# Mutations in an antibody Fv against the monooxygenase HmoA

The target was the heme-degrading monooxygenase HmoA from Actinomycetes.

Target sequence (residues cited without a prefix): MIRHIVLFKLAADDDAQRRDDAHEIAARLTALETQIPGIQSIRVDRDLGLVDGHWDVALVSEHDDNAALEAYQVHPAHKEAAAFIATVISDRAVVDYSI

Starting Fv (heavy chain H: and light chain L:, each numbered sequentially): VH: EVQLVQSGAEVKKPGSSVKVSCKASGGIIHHLTISWVRQAPGQGLEWMGVIIIFLGTTNYAQKFQGRVTITADESTSTAYMELSSLRSEDTAVYYCARVLLGDLSARSWGQGTLVTVSS VL: NFMLTQPHSVSESPGKTVTISCTRSSGSITSGYVQWYQQRPGSAPTTVIYENDYRPSGVPDRFSGSIDSSSNSASLTISGLKTEDEADYYCQSYDSSTKTAVFGGGTKLTVL

Computed backbone of the complex, before any changes:
């Protein structure tokens, strides 16, 4: 099983805009669970906002193998979520590992 | 900021249909989620349904199932709500709202469209 | 499937504080975010509180939201009441089981 971890850094400076952008990232990625077959689990959570320099949003998903992870990433629904996310983030970091 | 402008007031006969438009500006409509909410005279806000445009999906309040259709035309940046088999009880102001997907919380409201159903 | 119950009306004098309640009938009030909308006569609603206790830009800090899990309710508190606060107020929450928005019945605030 593969665990896929993504961190997002928001681009906006305004606190209200940052909160709405984090809300939308989480909602759109969580919606993929019902749109994309083969996702074993998916969670999207916001940073507590207590420490300067922390990243803003974390995705943790689990997939059966590399082929399932690739199928998830190329799925049209994932591409739509990624297109939105690209408009509101300044940076992204990814780690994949076996469990 | 997303701004929503709705079509003008309408007077309809019982048994007919009405289609209210909601034109969005200040954002890319593909990424928007639009709810429709109505308010009968002297009454509260009543949620009718939502369109999630990037998914191409809708969800309707059970009360309106079978009578309401919510659509979007991305080429004109416009969402629509059509209500069929109109009755006098459907006399209301109809609002569109840009909402966030996770909780359907409104961030922008249209100005409202009065629909009067009179026999 | 749940309902949100608000008092039909509340009134208070200018400069005082009013609290409007929003009680959830079943399931926990904490299972979804609560929004508050203000509607002045003849106008579209506007958002005054979102995500339980956050204010949009331009909303005065005399508007505040809170959650009380023991009474299964949300509250909108308006301090330093002004005559322009006279309006109808609606709470709204989300039913994740049906993916629907649920509105309270509304509260008419009168500032005497």
């Amino acid at each position: 099983m593969i665990r896929h971890i993504v961190l997002f850094k928001l681009a906006a400076d305004d606190d209200a805009q940052r909160r709405d952008d984090a809300h939308e990232i989480a909602a759109r990625l969580t919606a993929l669970e019902t749109q994309i077959p083969g996702i074993q689990s998916i969670r999207v959570d916001r940073d507590l906002g207590l420490v300067d320099g922390h990243w803003d949003v974390a995705l943790v998903s689990e997939h059966d193998d590399n082929a399932a992870l690739e199928a998830y990433q190329v799925h049209p629904a994932h591409k739509e979520a990624a297109a939105f996310i690209a408009t509101v983030i300044s940076d992204r970091a990814v780690v994949d590992y076996s469990i | 900021e997303v701004q929503l402008v709705q079509s003008g007031a309408e007077v309809k006969k019982p048994g007919s249909s009405v289609k209210v438009s909601c034109k969005a500006s200040g954002g890319i409509i593909h990424h928007l989620t639009i709810s429709w909410v109505r308010q009968a005279p002297g009454q509260g806000l009543e949620w009718m349904g939502v369109i999630i445009i990037f998914l191409g999906t809708t969800n309707y309040a059970q009360k309106f199932q079978g009578r309401v259709t919510i659509t979007a035309d991305e080429s004109t940046s416009t969402a629509y709500m059509e209500l069929s088999s109109l009755r006098s009880e459907d006399t209301a102001v109809y609002y569109c709202a840009r909402v966030l997907l996770g909780d359907l919380s409104a961030r922008s409201w249209g100005q409202g469209t009065l629909v009067t159903v009179s026999s | 499937n749940f309902m949100l119950t608000q008092p039909h009306s509340v009134s208070e004098s200018p400069g005082k504080t009013v609290t409007i309640s929003c009680t959830r009938s079943s399931g926990s009030i904490t299972s979804g975010y609560v929004q508050w909308y203000q509607q002045r006569p003849g106008s579209a609603p506007t958002t005054v509180i979102y995500e339980n206790d956050y204010r949009p830009s331009g909303v005065p800090d005399r508007f505040s939201g809170s959650i009380d899990s023991s009474s299964n309710s949300a509250s909108l508190t308006i301090s330093g009441l002004k005559t322009e606060d006279e309006a109808d107020y609606y709470c709204q929450s989300y039913d994740s089981s049906t993916k629907t928005a649920v509105f309270g019945g509304g509260t008419k605030l009168t500032v005497l």

The structures and binding effects described here, however plausible, were computed rather than measured.

## Trial 1: H:Leu101 to Gln and H:Arg107 to Lys

The starting design served as the first baseline, and both mutations fell in its CDR-H3. H:Leu101 lay against Ala27 and Arg28 on a target helix and made a backbone hydrogen bond to Glu24, while H:Arg107 formed a salt bridge with Asp20.

The variant ranked far worse and was dropped. It could not be placed reliably on the target, so its contacts were unknown. Glutamine may have been too polar for the surface at Ala27, and lysine, although still positive, may have lacked the reach and hydrogen-bonding geometry of arginine.

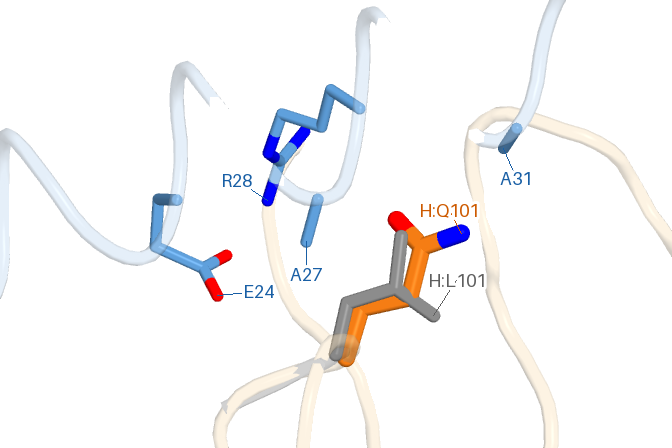
H:Leu101 (gray) to Gln (orange), overlaid on the baseline pose, with target residues Glu24, Ala27, Arg28 and Ala31 in blue. Only one of the repeated predictions is pictured each time, with dashes for its possible hydrogen bonds; the text counts only contacts that most of the models share.

## Trial 2: H:Arg107 to Ala and L:Tyr54 to Leu

This trial shortened H:Arg107, the partner of Asp20, and replaced L:Tyr54 in CDR-L2, which rested against Arg19 and hydrogen-bonded to it.

The pair was predicted to destabilize the complex severely, and the baseline stood. No dependable binding mode emerged. Alanine cannot form a salt bridge, and leucine has neither the ring nor the hydroxyl of tyrosine, so the binder probably lost its hold on two adjacent target residues.

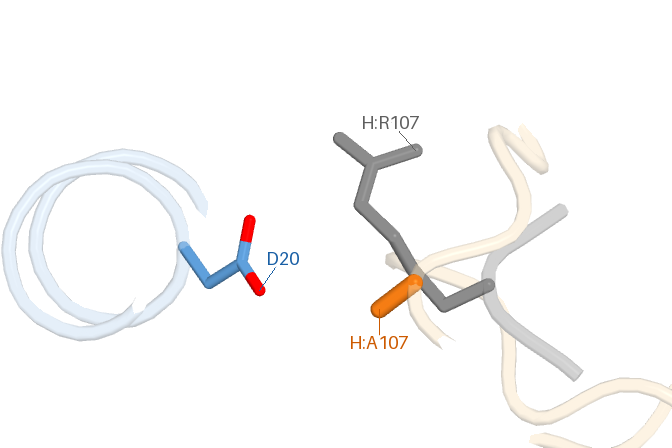
H:Arg107 to Ala, shown with target Asp20.

## Trial 3: H:Leu101 to Asp and H:Gly102 to Ile

Two neighbors in CDR-H3 changed together. H:Leu101 had covered Ala27 and Arg28 and made a backbone hydrogen bond to Glu24, and H:Gly102 had made one to His23.

The result was expected to be a much weaker binder and was not kept. Its position on the target was uncertain. Aspartate would bring a negative charge near Glu24, and a branched isoleucine could crowd a spot where glycine let the backbone approach the helix. Either might have sufficed.

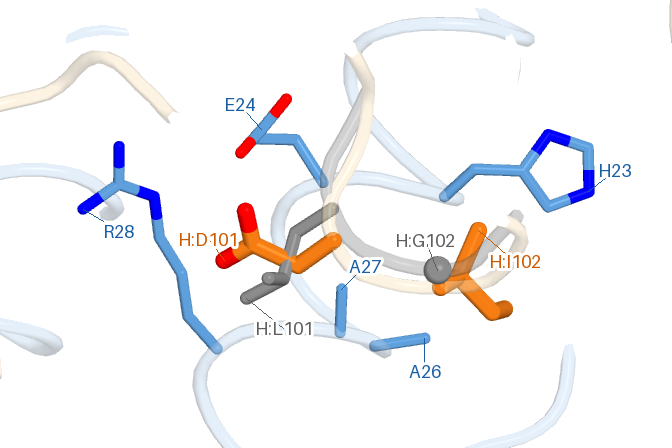
H:Leu101 to Asp and H:Gly102 to Ile, with target His23, Glu24, Ala26, Ala27 and Arg28.

## Trial 4: H:Arg107 to Thr

H:Arg107, which both touched Asp20 and paired with its charge, was mutated alone.

Threonine ranked far worse, leaving the baseline unchanged. The modelled complex was too uncertain to read contacts from, but this trial isolated the position. A short, neutral side chain presumably could not replace the salt bridge, which suggested that losing the arginine had also contributed in trials 1 and 2.

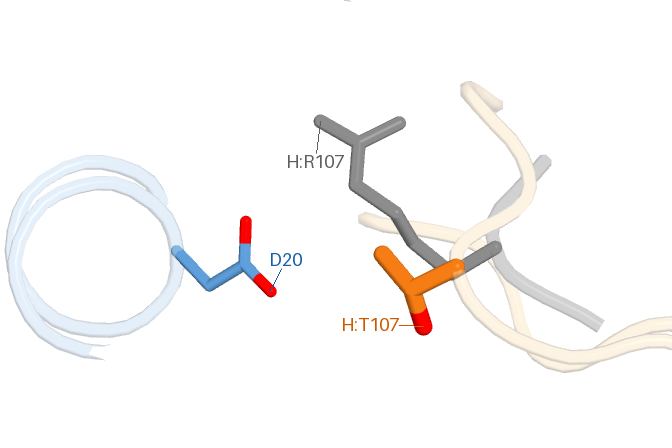
H:Arg107 to Thr, shown with target Asp20.

## Trial 5: H:Leu101 to Met and L:Pro56 to Ala

H:Leu101, on Ala27 and Arg28, received a longer, unbranched side chain. L:Pro56 in CDR-L2 had no persistent contact with the target.

This variant ranked better and became the baseline, carrying both mutations forward. H:Met101 kept the contacts of leucine, including the backbone bond to Glu24, and L:Ala56 stayed off the target. Elsewhere, H:Asp103 gained a hydrogen bond to His23, and L:Tyr33 came to rest against the same histidine. Flexible methionine may have fitted the helix more easily, or removing the proline may have let the light chain adjust. The trial could not separate the two.

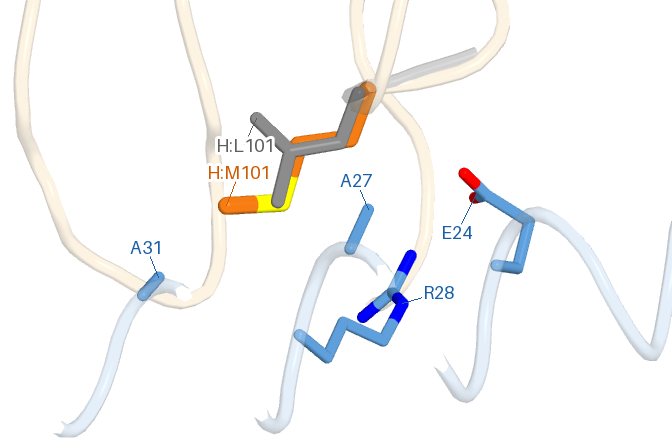
H:Leu101 to Met, with target Glu24, Ala27, Arg28 and Ala31.

## Trial 6: H:His31 to Tyr and H:Leu100 to Arg

H:His31 in CDR-H1 lay against Phe84 and made a backbone hydrogen bond to Arg28. H:Leu100 in CDR-H3 sat among Asp20, His23 and Glu24.

Together the mutations were predicted to destabilize the complex greatly, and neither was retained. H:Tyr31 preserved the contacts of histidine. H:Arg100 formed a salt bridge with Asp20 and still touched His23, but it lost Glu24 and came close to the positive Arg46. The hydrogen bond from H:Asp103 to His23 also disappeared. Repulsion and poorer packing at H:100 seemed the likelier cause, despite the new salt bridge, although a cost from tyrosine could not be excluded.

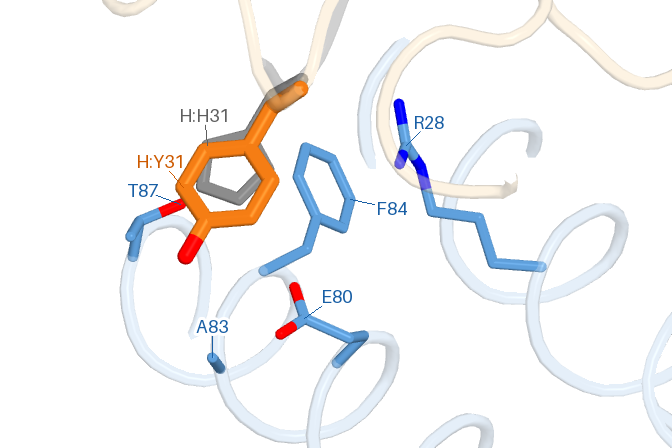
H:His31 to Tyr, with target Arg28, Glu80, Ala83, Phe84 and Thr87.

## Trial 7: L:Glu51 to Asp and L:Tyr54 to Trp

In CDR-L2 of the baseline, L:Glu51 formed a salt bridge with Arg46, on a target strand, and a hydrogen bond with His23. L:Tyr54 leaned on Arg19.

A much weaker binder was predicted, and the baseline was kept. The variant had no well-defined placement on the target. Each mutation preserved chemical class but altered size, so aspartate may have fallen short of Arg46, or tryptophan may have been too bulky beside Arg19.

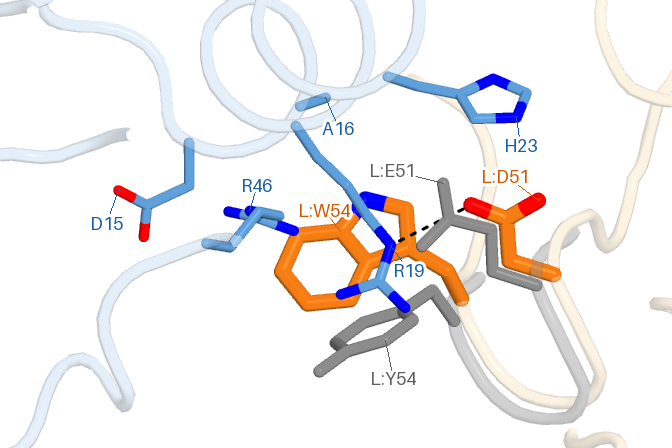
L:Glu51 to Asp and L:Tyr54 to Trp, with target Asp15, Ala16, Arg19, His23 and Arg46.

## Trial 8: H:Met101 to Leu and L:Gly32 to Ser

H:Met101, in contact with Glu24, Ala27 and Arg28, was returned to leucine. L:Gly32 in CDR-L1 did not consistently reach the target.

The variant ranked about the same and did not replace the baseline. Leucine made the same contacts as methionine, and serine added none. The two hydrophobic residues thus appeared roughly interchangeable at H:101. Unless serine masked a difference, the gain in trial 5 may have owed something to L:Ala56.

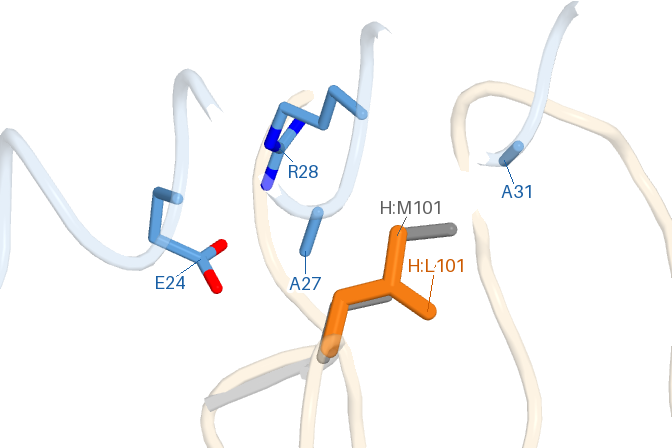
H:Met101 to Leu, with target Glu24, Ala27, Arg28 and Ala31.

## Trial 9: H:His31 to Arg and H:Arg107 to Tyr

The mutations replaced H:His31, which met Arg28 and Phe84, and H:Arg107, which paired with Asp20.

This combination ranked far worse and was discarded. No trustworthy structure of the complex was obtained. Tyrosine offered bulk without charge, so the result was consistent with a need for arginine opposite Asp20. An arginine at H:31 might also have been repelled by Arg28, but its effect was not isolated.

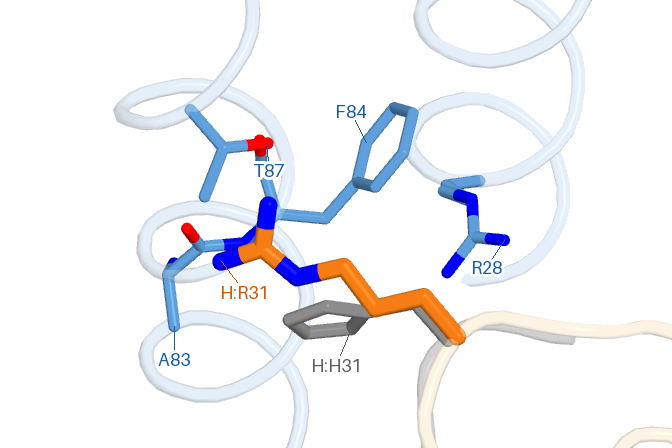
H:His31 to Arg, overlaid on the baseline pose, with target Arg28, Ala83, Phe84 and Thr87.

## Trial 10: H:His30 to Thr and H:Gly102 to Leu

H:His30 in CDR-H1 hydrogen-bonded to Glu80, and H:Gly102 made a backbone hydrogen bond to His23.

The variant was expected to bind much more weakly, so the baseline remained. H:Thr30 only grazed Glu80. H:Leu102 lay against His23 without the backbone bond, and although L:Glu51 gained a packing contact with that histidine, H:Leu100 and H:Asp103 both lost touch with it. A large side chain at H:102 probably displaced its neighbors from His23, and the lost bond to Glu80 may have added to the cost.

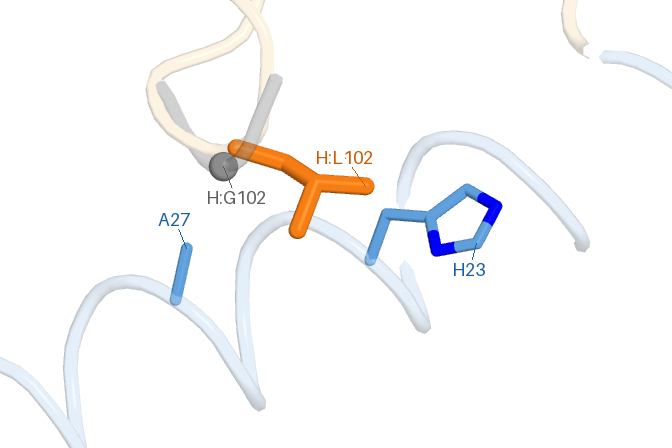
H:Gly102 to Leu, with target His23 and Ala27.

## Trial 11: H:His30 to Arg and L:Gly32 to Ser

H:His30, the hydrogen-bond partner of Glu80, took a positively charged side chain, while L:Gly32, which had no stable target contact, became serine.

Predicted stability was essentially unchanged, and neither mutation was carried forward. H:Arg30 lay along Glu80 and formed a salt bridge with it, and L:Ser32 again made no lasting contact. The charge pair may have repaid only the cost of desolvating and ordering a long side chain.

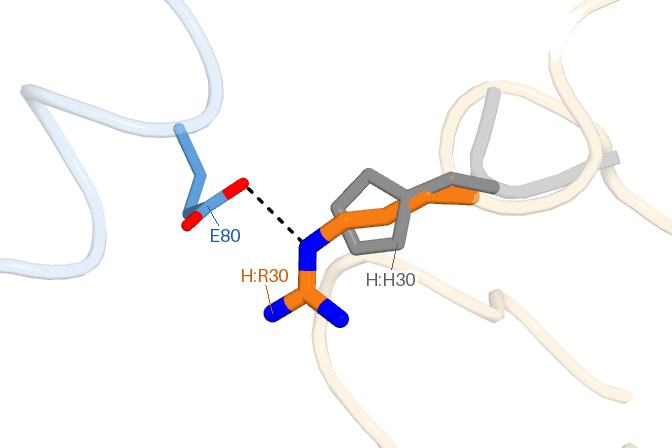
H:His30 to Arg, shown with target Glu80.

## Trial 12: H:Ile29 to Phe and L:Asp53 to Lys

Neither H:Ile29 in CDR-H1 nor L:Asp53 in CDR-L2 was in regular contact with the target.

The mutations were predicted to stabilize the complex, and both entered the baseline. The new side chains did not engage the target either. Elsewhere, H:Arg98 gained a salt bridge with Glu24, and H:Gly102 lost its backbone bond to His23. These shifts did not clearly explain the result. Phenylalanine may have changed how the heavy-chain loops were supported, or lysine may have suited the acidic residues on the target helix at a distance.

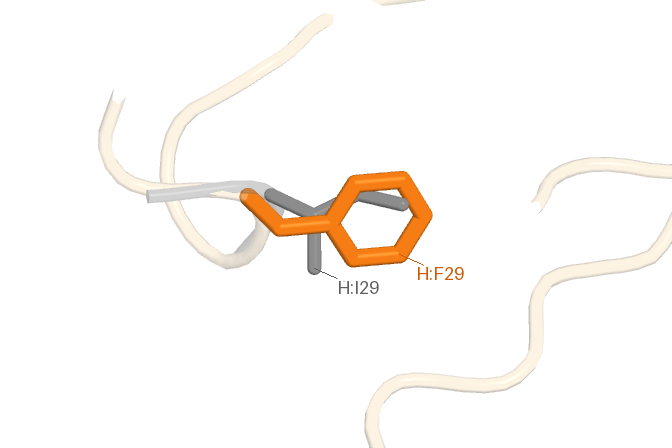
H:Ile29 to Phe, with no target residue near enough to be drawn.

## Trial 13: H:Met101 to Phe

This single mutation placed an aromatic ring where H:Met101 touched Ala27 and Arg28 and made its backbone bond to Glu24.

The variant was expected to be a stronger binder and became the baseline. H:Phe101 retained those contacts and extended to Ala31, a helical turn beyond Ala27. H:Gly102 gained a backbone bond to Glu24, and the framework residue L:Tyr50 settled against Ala16 and Arg19. The salt bridge from H:Arg98 to Glu24 and the hydrogen bond from H:Asp103 to His23 were lost. The gain belonged to phenylalanine, probably because its ring covered more of the nonpolar surface formed by Ala27 and Ala31.

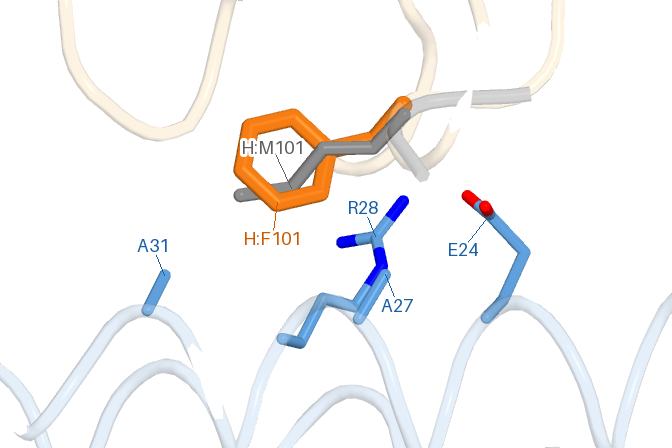
H:Met101 to Phe, with target Glu24, Ala27, Arg28 and Ala31.

## Trial 14: H:Phe101 to Met and H:Asp103 to Ile

H:Phe101, spanning Ala27, Arg28 and Ala31, reverted to methionine. H:Asp103, which rested against His23 from the same loop, became hydrophobic.

The variant ranked far worse and was set aside. H:Met101 made backbone bonds to His23 and Glu24 but no longer reached Ala31. H:Ile103 still touched His23, whereas L:Tyr33 did not, and H:Gly102 lost its bond to Glu24. Undoing trial 13 likely explained part of the drop. Its size suggested that isoleucine also suited the polar surroundings of His23 less well than aspartate.

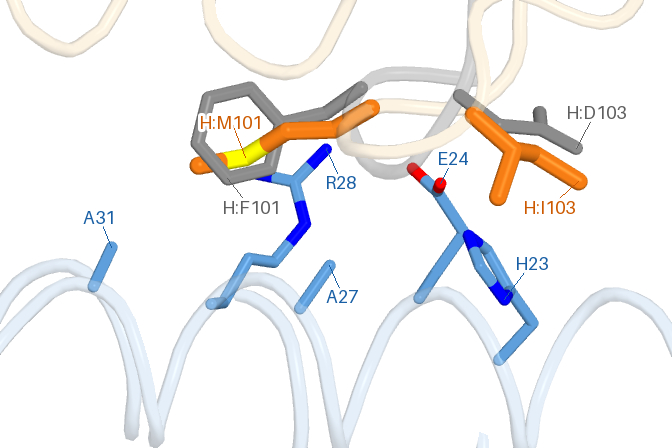
H:Phe101 to Met and H:Asp103 to Ile, with target His23, Glu24, Ala27, Arg28 and Ala31.

## Trial 15: H:Leu100 to Ile and L:Glu51 to Met

H:Leu100 contacted Asp20, His23 and Glu24. L:Glu51 paired with Arg46 while lying near the like-charged Asp20.

A large destabilization was predicted, and the baseline held. The variant's binding mode could not be resolved. Methionine would relieve any repulsion from Asp20 but forfeit the salt bridge, and isoleucine, which branches nearer the backbone, might not fit the space that leucine filled.

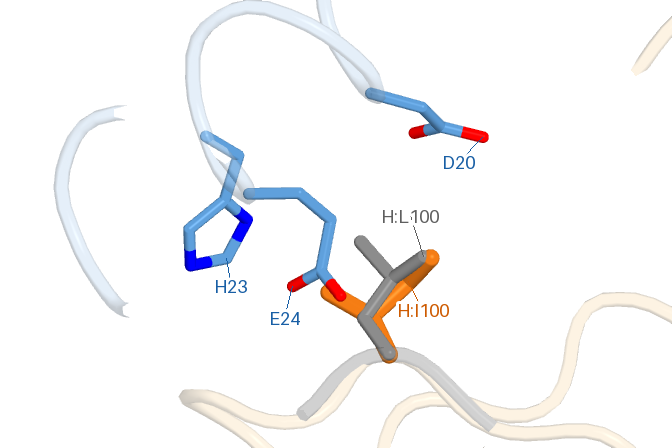
H:Leu100 to Ile, overlaid on the baseline pose, with target Asp20, His23 and Glu24.

## The final design and what the predictions favored

The best design came from trial 13. It ranked far better than the start, had a confidently predicted interface, and carried the new residues H:Phe29, H:Phe101, L:Lys53 and L:Ala56.

Final sequence: VH: EVQLVQSGAEVKKPGSSVKVSCKASGGIFHHLTISWVRQAPGQGLEWMGVIIIFLGTTNYAQKFQGRVTITADESTSTAYMELSSLRSEDTAVYYCARVLFGDLSARSWGQGTLVTVSS VL: NFMLTQPHSVSESPGKTVTISCTRSSGSITSGYVQWYQQRPGSAPTTVIYENKYRASGVPDRFSGSIDSSSNSASLTISGLKTEDEADYYCQSYDSSTKTAVFGGGTKLTVL

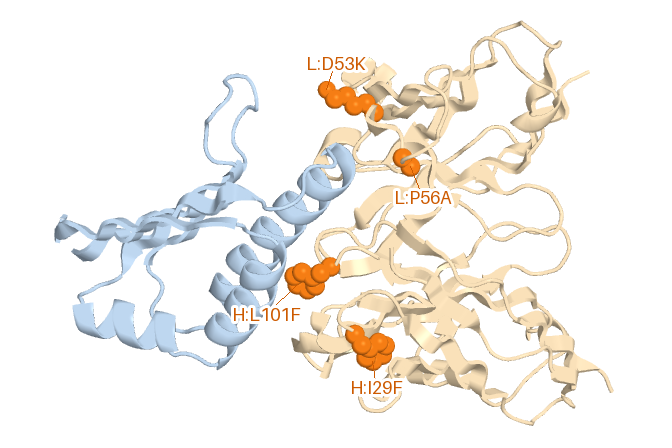
The final complex, with the target in pale blue, the binder in pale orange and the side chains that differ from the start as orange spheres.

The predictions favored a CDR-H3 fitted closely along the target helix from Asp20 to Ala31. Arginine at H:107, opposite Asp20, was the clearest requirement, since every variant lacking it ranked far worse. H:101 did best with a broad hydrophobic side chain over Ala27 and Ala31, with phenylalanine ahead of methionine and leucine apparently similar to methionine.

On the less direct evidence of paired mutations, the predictions favored keeping H:Leu100, H:Gly102 and H:Asp103 around His23, L:Glu51 opposite Arg46, L:Tyr54 on Arg19 and H:His31 on Phe84. Either histidine or arginine at H:30 suited Glu80. H:Phe29, L:Lys53 and L:Ala56 accompanied gains without steadily touching the target, but none was tested alone.

The same paired trials argued against polar or acidic residues at H:101, bulk at H:102, a branched hydrophobic residue at H:103, a positive charge at H:100 near Arg46, and a shorter or neutral side chain at L:51. Neither a conservative substitution nor an added salt bridge ensured a favorable prediction.